# Fitting a minibinder to an arginine-rich face of a MarR regulator

How does a small helical protein grip a surface crowded with arginines? Acidic side chains are natural partners, but salt bridges compete with water and depend on geometry. This site, on a MarR family transcriptional regulator from Atopobium, also has acids of its own and a loop with exposed backbone.

Target sequence: MFSVEKTEEVKATMPHNKDATSHNEAAAPRDQRALQQSGRFERFVGLIAQINKEIQRLKAQHMAQFDLRGTDVMCLVCLRKHPEGIPAADIARSISVDRALVSRSIHSLRTSGLVASDEREDTGTYRRPVFLTEKGKALATQVNGIIAKMVNKVDRDLAQDDVAVMYRVLTQILENLTAL

Starting binder: SEKVRERLAAWLESYRALYKILRARAEENGFEPEEEEEGEEEEEDGGPYSTPQALKMAEEALERAANALKNPEKRDEAYDALDEAEALIEQLQ

Backbone model:
């Protein structure tokens, strides 16, 4: 039954794709390429939105047990990579999240005893590094383990070469969009 | 130490002054800080916040910083609140 609708899908993209625009050769190749590129971009945007929606659902499902928000999780993962400490502004830059939201997240994590600062760095005018407490390290390890399990399930049946190409292409697209 | 508290207080006063200027400018343009709307906003969105939201959040962060500075044991909380206020005020500029 979906096979019949796939035939309909092919028809919807073109009345005999190769013929409709090639008969008007003066502008047809450029017009068809532009139309194909526009449709491809809109499909890409739609896929990205759907994937992000599913990622957010999975994050909420798996992180509810820790009472952690998405930014809290991202901050913990970043802090795990910097045992020496890192200022909140640098965390925000590293995870591409608004500084104010990261500052709120750091405060929440501090209130829960998960992060701390070194009082010797307290100058009143210098951004102090934040680091994980021992409790914070234990939680960050648990969270990282859950993330790793989700990634493994999402990558199921994906060829490693395809995954590598995907990351390279998505990174390039992000760079191109950021330059606009 | 008392010198650190004094520097944080100066930091707070600088940003309070800047907040007042930015709020007055926004009011001239017809914007007002949002009322207490603590509903689930998509905070994972990663901002930037609307001008009314940013003004409200900045005012709240400055108040938290002022309250935290009253207690030396809450100096870390004052830093967090000042860092948040700074980020919001820089966005509003």
């Amino acid at each position: 039954m979906f096979s019949v609708e796939k035939t309909e899908e092919v028809k919807a993209t073109m009345p005999h794709n190769k013929d409709a625009t090639s008969h008007n050769e003066a502008a047809a190749p450029r017009d068809q390429r532009a139309l194909q590129q526009s449709g491809r971009f809109e499909r890409f945007v739609g896929l990205i939105a759907q994937i992000n929606k599913e990622i957010q659902r999975l994050k909420a499902q798996h992180m509810a047990q820790f009472d952690l928000r998405g930014t809290d999780v991202m901050c913990l993962v970043c802090l795990r990579k910097h045992p020496e400490g890192i200022p909140a502004a640098d965390i925000a830059r590293s995870i591409s999240v608004d500084r104010a939201l990261v500052s709120r997240s750091i405060h929440s994590l501090r209130t829960s005893g998960l992060v701390a600062s070194d009082e010797r760095e307290d100058t009143g005018t210098y951004r102090r590094p934040v680091f994980l407490t021992e409790k914070g390290k234990a939680l960050a390890t648990q969270v990282n383990g859950i993330i790793a399990k989700m990634v493994n399930k999402v990558d199921r049946d994906l060829a490693q070469d395809d995954v590598a190409v995907m990351y390279r292409v998505l990174t390039q697209i992000l760079e191109n969009l950021t330059a606009l | 130490s008392e010198k650190v508290r004094e520097r944080l207080a100066a930091w707070l006063e600088s940003y309070r002054a800047l907040y007042k200027i930015l709020r007055a400018r926004a009011e001239e343009n017809g914007f007002e800080p949002e009322e207490e709307e603590e509903g689930e906003e998509e905070e994972e969105d990663g901002g930037p916040y609307s001008t009314p939201q940013a003004l409200k959040m900045a005012e709240e962060a400055l108040e938290r910083a002022a309250n935290a500075l009253k207690n030396p044991e809450k100096r870390d909380e004052a830093y967090d609140a000042l860092d948040e206020a700074e980020a919001l005020i820089e966005q509003l500029q």

The binder's third helix faces the target's Arg99, Arg104, His107 and Arg110, while its first helix meets the target loop around Gly124. Every structure and outcome here is a computer prediction, with no laboratory measurement behind it. Each mutant is built on, and compared with, the incumbent, the best binder so far.

## Ala58→Leu and Glu86→Asp

This pair is predicted to strengthen binding. On helix 3, the shorter Asp86 keeps the salt bridge that glutamate makes with target Arg99. Position 58, on helix 2, has no steady target contact before or after. The contacts leave the gain unexplained, and both changes enter the incumbent.

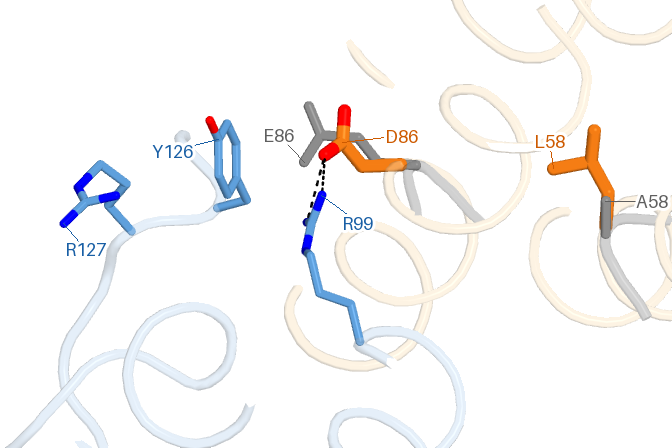
Glu86→Asp and Ala58→Leu with target Arg99, Tyr126 and Arg127, showing old side chains in gray, new ones in orange and target residues in blue. In every panel, a dashed line is a polar contact in that particular model; the text follows the consensus of the predictions, so the two can differ.

## Glu77→Phe and Asp80→Glu

These helix 3 changes are predicted to weaken binding sharply. Phe77 extends its contact from target His107 to Arg110 and Thr111. Glu80 still pairs with target Arg110 but loses aspartate's hydrogen bond to His107, and binder Asp83 lets go of target Arg99 and Ser103. Extra packing apparently cannot replace well-placed polar contacts.

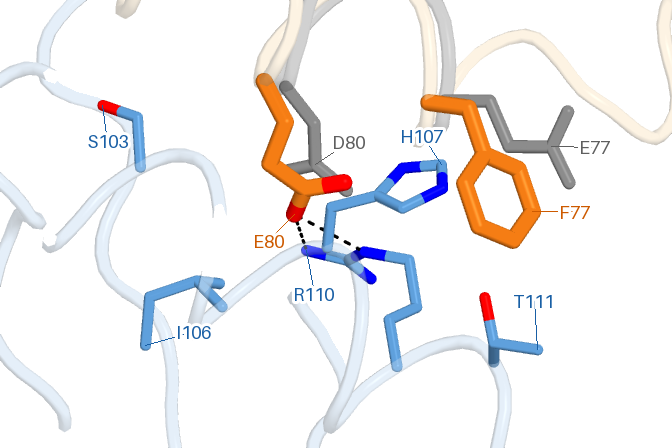
Asp80→Glu and Glu77→Phe near target His107, Arg110 and Thr111.

## Arg7→His, Glu60→Ile and Glu84→Ser

The trio is predicted to destabilize the complex severely, leaving no reliable placement for the binder. In the incumbent, Arg7 on helix 1 hydrogen-bonds to target Thr123's backbone, and Glu60 on helix 2 grazes target Arg104. Glu84 on helix 3 forms a salt bridge with that arginine, which a short, neutral serine cannot reproduce.

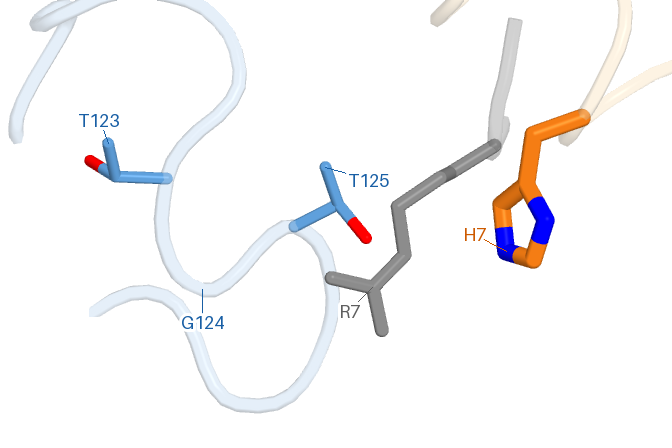
Arg7→His beside target Thr123, Gly124 and Thr125.

## Glu44→Asp and Asp76→Glu

Predicted binding is much weaker with this swap of acids. Loop position 44 only brushes target Leu101 either way. On helix 3, Glu76 retains the salt bridges to target Arg110 and Arg128, but its extra carbon brings it near target Glu119, where repulsion is plausible. Binder Trp11 also loses contact with target Thr125.

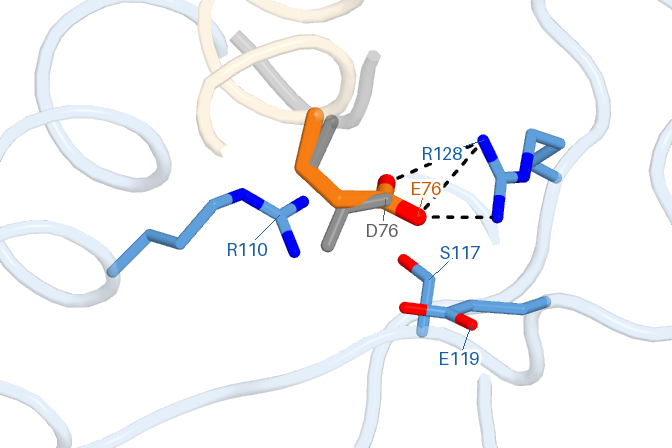
Asp76→Glu among target Arg110, Glu119 and Arg128.

## Tyr49→His and Glu84→Pro

Together these are predicted to destabilize the complex greatly, and its arrangement becomes uncertain. Tyr49, in the binder's loop, has only glancing contacts with target Asp98, Ala100 and Leu101. Proline at 84 looks the likelier problem, since it removes target Arg104's charge partner and lacks the backbone NH a helix needs.

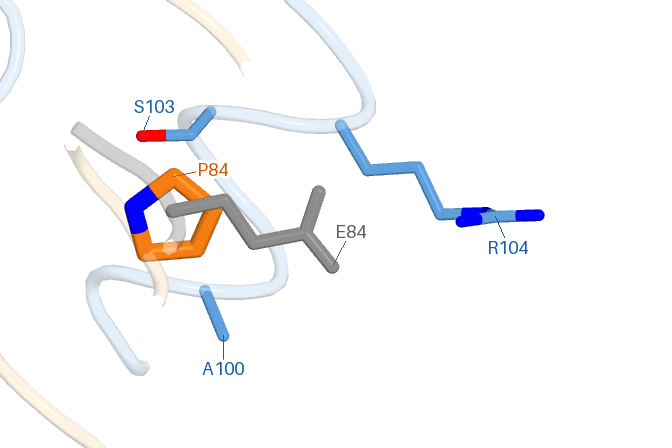
Glu84→Pro next to target Ala100, Ser103 and Arg104.

## Arg75→Lys, Glu84→Val and Asp86→Glu

This helix 3 mutant is predicted to weaken binding considerably. Lys75 pairs with target Glu119 in place of Asp122, and Glu86 maintains the bridge to target Arg99. Val84 rests against target Ser103 and Arg104 but offers no charge, so the missing salt bridge is a reasonable suspect.

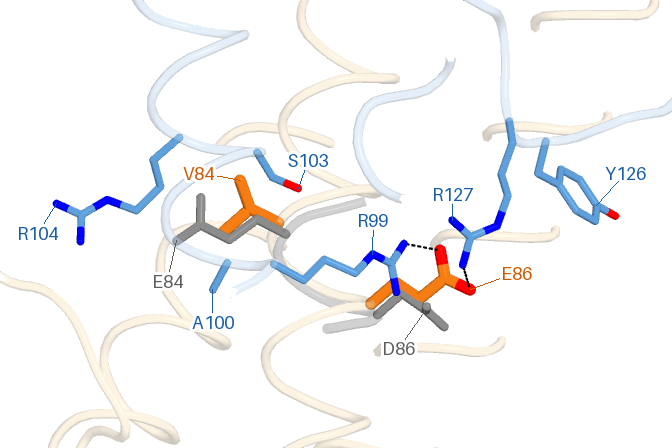
Glu84→Val and Asp86→Glu facing target Arg99, Ser103 and Arg104.

## Val4→Thr, Arg75→Ala and Glu84→Pro

A large predicted loss of stability follows, with no dependable model of the complex. In the incumbent, target Asp122 touches Val4 on helix 1 and forms a salt bridge with Arg75. Alanine cannot make that bridge, and proline removes the one to target Arg104, probably loosening two separate attachment points.

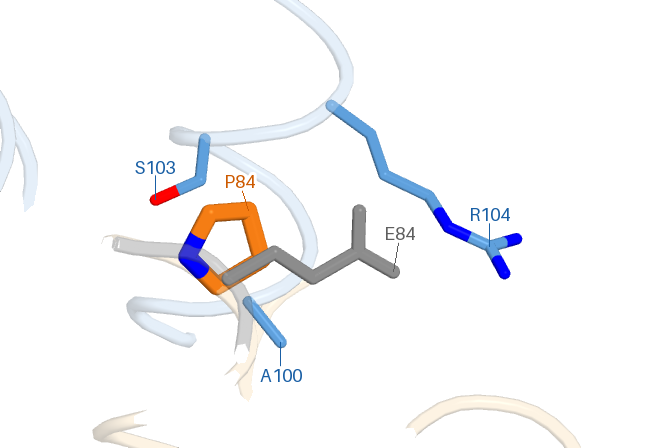
Glu84→Pro laid onto the incumbent's pose, with target Ala100, Ser103 and Arg104.

## Asp83→Met and Asp86→Glu

Binding is predicted to weaken greatly, and the binder's position is unresolved. Both original aspartates on helix 3 pair with target Arg99, and Asp83 also hydrogen-bonds to target Ser103. Methionine may be too bulky and nonpolar here, though the accompanying change clouds its role.

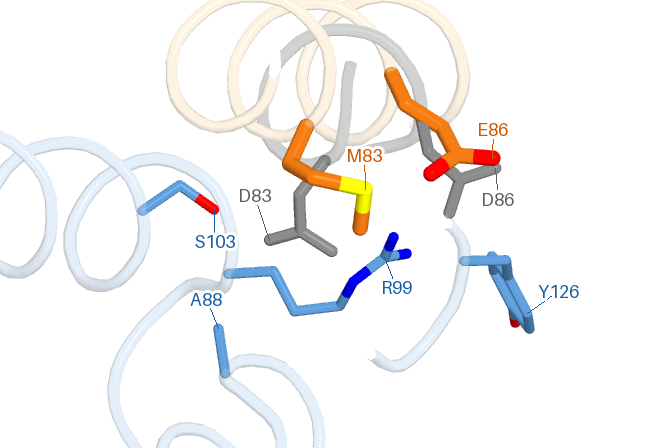
Asp83→Met and Asp86→Glu near target Arg99, Ser103 and Tyr126.

## Arg7→His, Tyr79→His and Asp86→Asn

These three are predicted to destabilize the complex substantially. His7 preserves the hydrogen bond to target Thr123's backbone. On helix 3, His79 trades tyrosine's bonds to the backbone of target Thr123 and Gly124 for bonds to Thr125 and Arg128. Asn86 reduces the salt bridge with target Arg99 to a hydrogen bond.

The effects spread: binder Asp80 gains target Arg128 but loses its His107 hydrogen bond, Asp83 loses its polar contacts, and Asp76 approaches the like-charged target Asp122. The helix seems to settle less favorably.

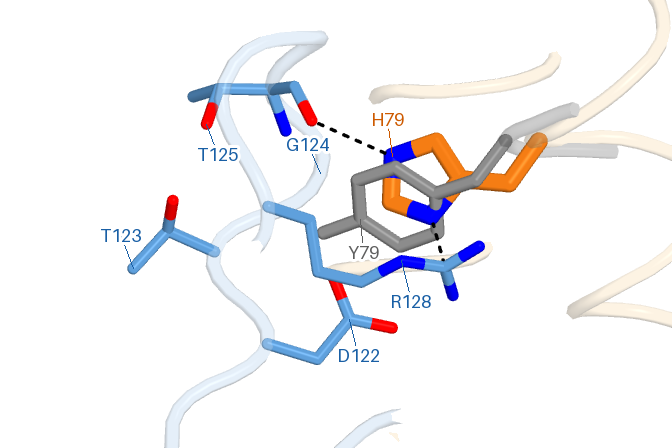
Tyr79→His against target Asp122, Thr123, Gly124, Thr125 and Arg128.

## Asp76→Glu and Glu90→Pro

The predicted result is far weaker binding. Glu76 again keeps its arginine partners while nearing target Glu119. Pro90, at the end of helix 3, gives up a salt bridge with target Arg99. Binder Tyr79 and Asp80 also lose hydrogen bonds to target Gly124 and His107, suggesting a disturbance along the helix.

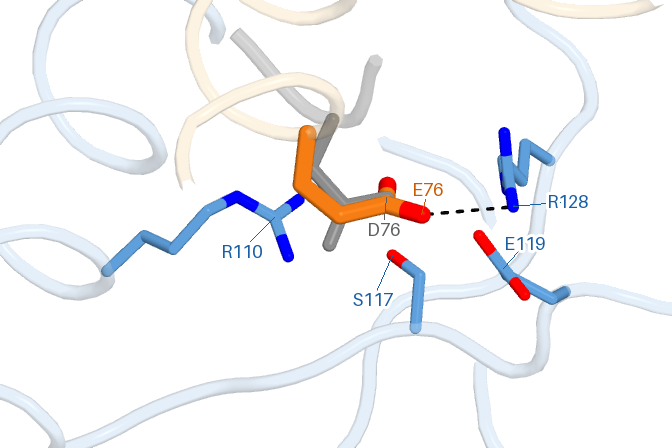
Asp76→Glu with target Arg110, Ser117, Glu119 and Arg128.

## Asp45→Asn, Arg75→Lys and Ala87→Gly

This combination is predicted to stabilize the complex. In the binder's loop, Asp45 merely skims target Leu101, whereas Asn45 packs against target Val97 and makes a backbone-to-backbone hydrogen bond with Asp98. Removing a negative charge may ease the approach to that acid.

Lys75 keeps the bridge to target Asp122. Gly87 gives up most of alanine's contact with target Arg99 and Ala100, and binder Asp83 loses its bonds to Arg99 and Ser103, so those appear dispensable here. No change can be credited alone, and all three join the incumbent.

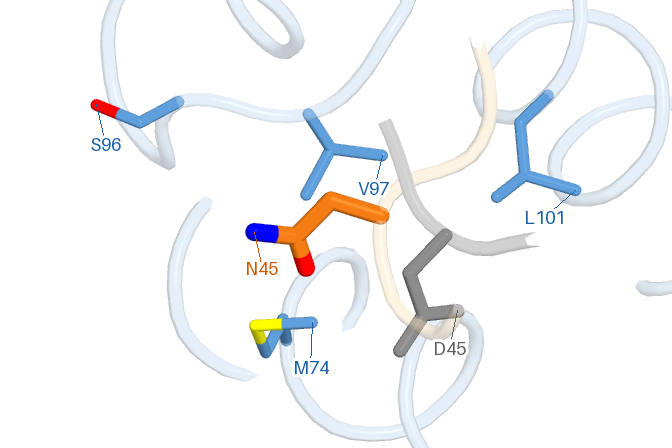
Asp45→Asn near target Met74, Ser96, Val97 and Leu101.

## Trp11→Arg and Glu84→Tyr

Here the changes are predicted to weaken binding heavily. Trp11 on helix 1 lies against target Gly124, Thr125 and Tyr126, while arginine holds only the last two. Tyr84 packs on target Ala100 and Arg104 without a salt bridge. Binder Tyr49 gains a hydrogen bond to Arg104, but Asn45's loop contacts disappear.

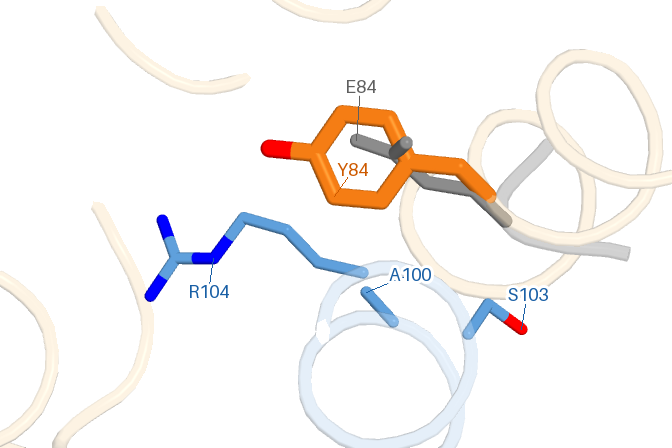
Glu84→Tyr beside target Ala100, Ser103 and Arg104.

## Gly46→Ile, Glu84→Asp and Asp86→Ile

This set is predicted to destabilize the complex drastically, and no trustworthy pose emerges. Isoleucine would restrict the loop at Gly46, which lightly touches target Asp98 and Leu101. Ile86 cannot pair with target Arg99, and Asp84 keeps its charge but may fall short of target Arg104. Any of these could contribute.

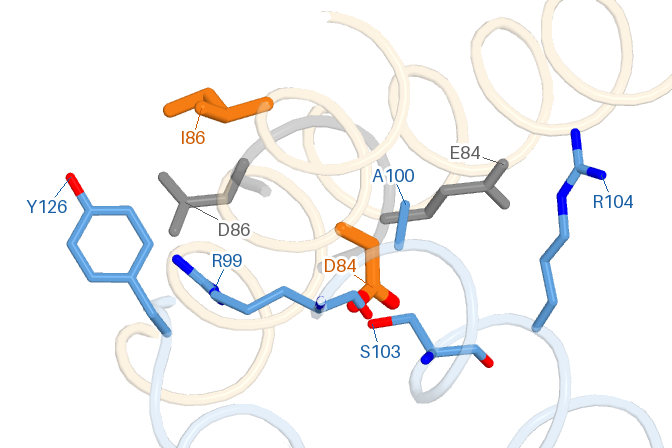
Glu84→Asp and Asp86→Ile laid onto the incumbent's pose, with target Arg99, Ala100 and Arg104.

## Trp11→Arg and Glu43→Ile

The pair is predicted to weaken binding. Loop position 43 has no steady target contact in either form. Arg11 only grazes the target stretch from Gly124 to Tyr126 that tryptophan covers, and Asn45 again loses its contacts. A broad aromatic ring probably suits this loop better than a flexible cation. The milder loss than with Trp11→Arg and Glu84→Tyr hints that Tyr84 carries its own cost.

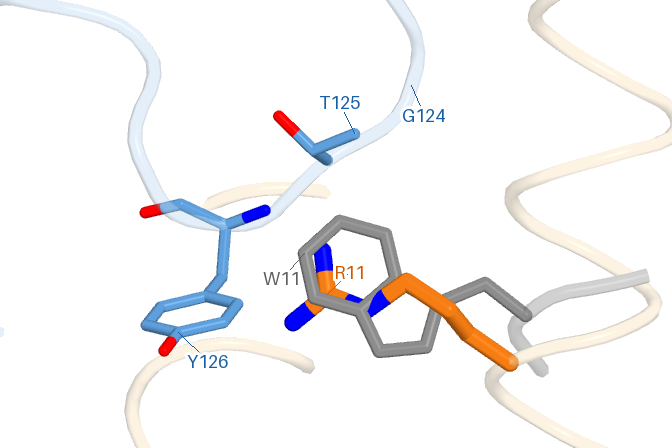
Trp11→Arg alongside target Gly124, Thr125 and Tyr126.

## Asp80→Asn, Asp83→Glu and Gly87→Ser

Predicted stability falls steeply, and the binder cannot be placed with confidence. Asp83 and Gly87 make only marginal contacts in the incumbent, whereas Asp80 bonds to target His107 and Arg110. Neutralizing it may be the main cost, though larger side chains at 83 and 87 could also crowd the interface.

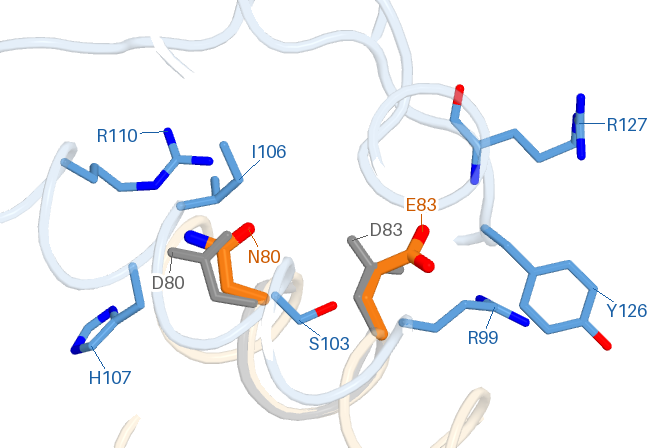
Asp80→Asn and Asp83→Glu laid onto the incumbent's pose, with target Arg99, His107 and Arg110.

## Tyr79→Arg, Asp80→Glu and Asp83→Glu

These changes are predicted to weaken binding severely, leaving the pose in doubt. Tyr79 hydrogen-bonds to the target loop's backbone and packs on target Arg128, which an arginine might repel. Lengthening both acids may further upset the fit, particularly between Asp80 and target His107.

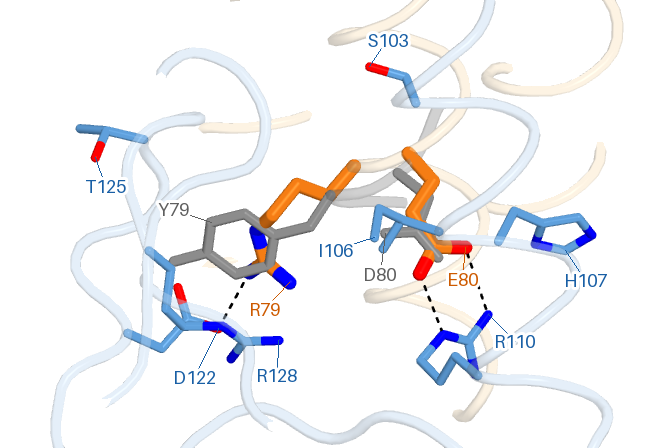
Tyr79→Arg and Asp80→Glu near target His107, Arg110, Asp122 and Arg128.

## The final design

The best design carries Asp45→Asn, Ala58→Leu, Arg75→Lys, Glu86→Asp and Ala87→Gly. It is predicted to bind much more strongly than the starting binder, with a confidently modelled interface.

Final binder: SEKVRERLAAWLESYRALYKILRARAEENGFEPEEEEEGEEEEENGGPYSTPQALKMLEEALERAANALKNPEKKDEAYDALDEADGLIEQLQ

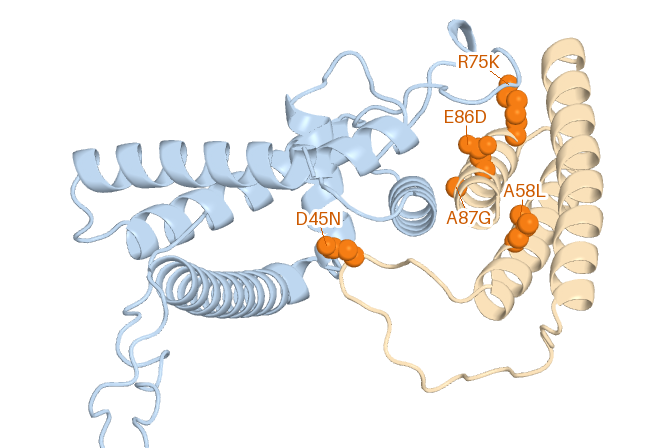
The whole final complex, with the target pale blue, the binder pale orange and side chains that differ from the start as orange spheres.

## What this target wants

The predictions favor a row of acids on helix 3: Asp76 for target Arg110 and Arg128, Asp80 for His107 and Arg110, Glu84 for Arg104, and Asp86 and Glu90 for Arg99. Length seems to matter alongside charge, with aspartate preferred at 76 and 80 and glutamate at 84.

At the target loop spanning Asp122 to Tyr126, they favor aromatic Trp11 and Tyr79, a backbone hydrogen bond from Arg7, and a positive side chain at 75 facing Asp122. A neutral Asn45 appears to suit the target's Val97 and Asp98.

They disfavor proline in helix 3, hydrophobic replacements for its acids, a longer acid near target Glu119, and arginine in place of either aromatic. Because every mutant combines changes, these position-by-position preferences remain inferences.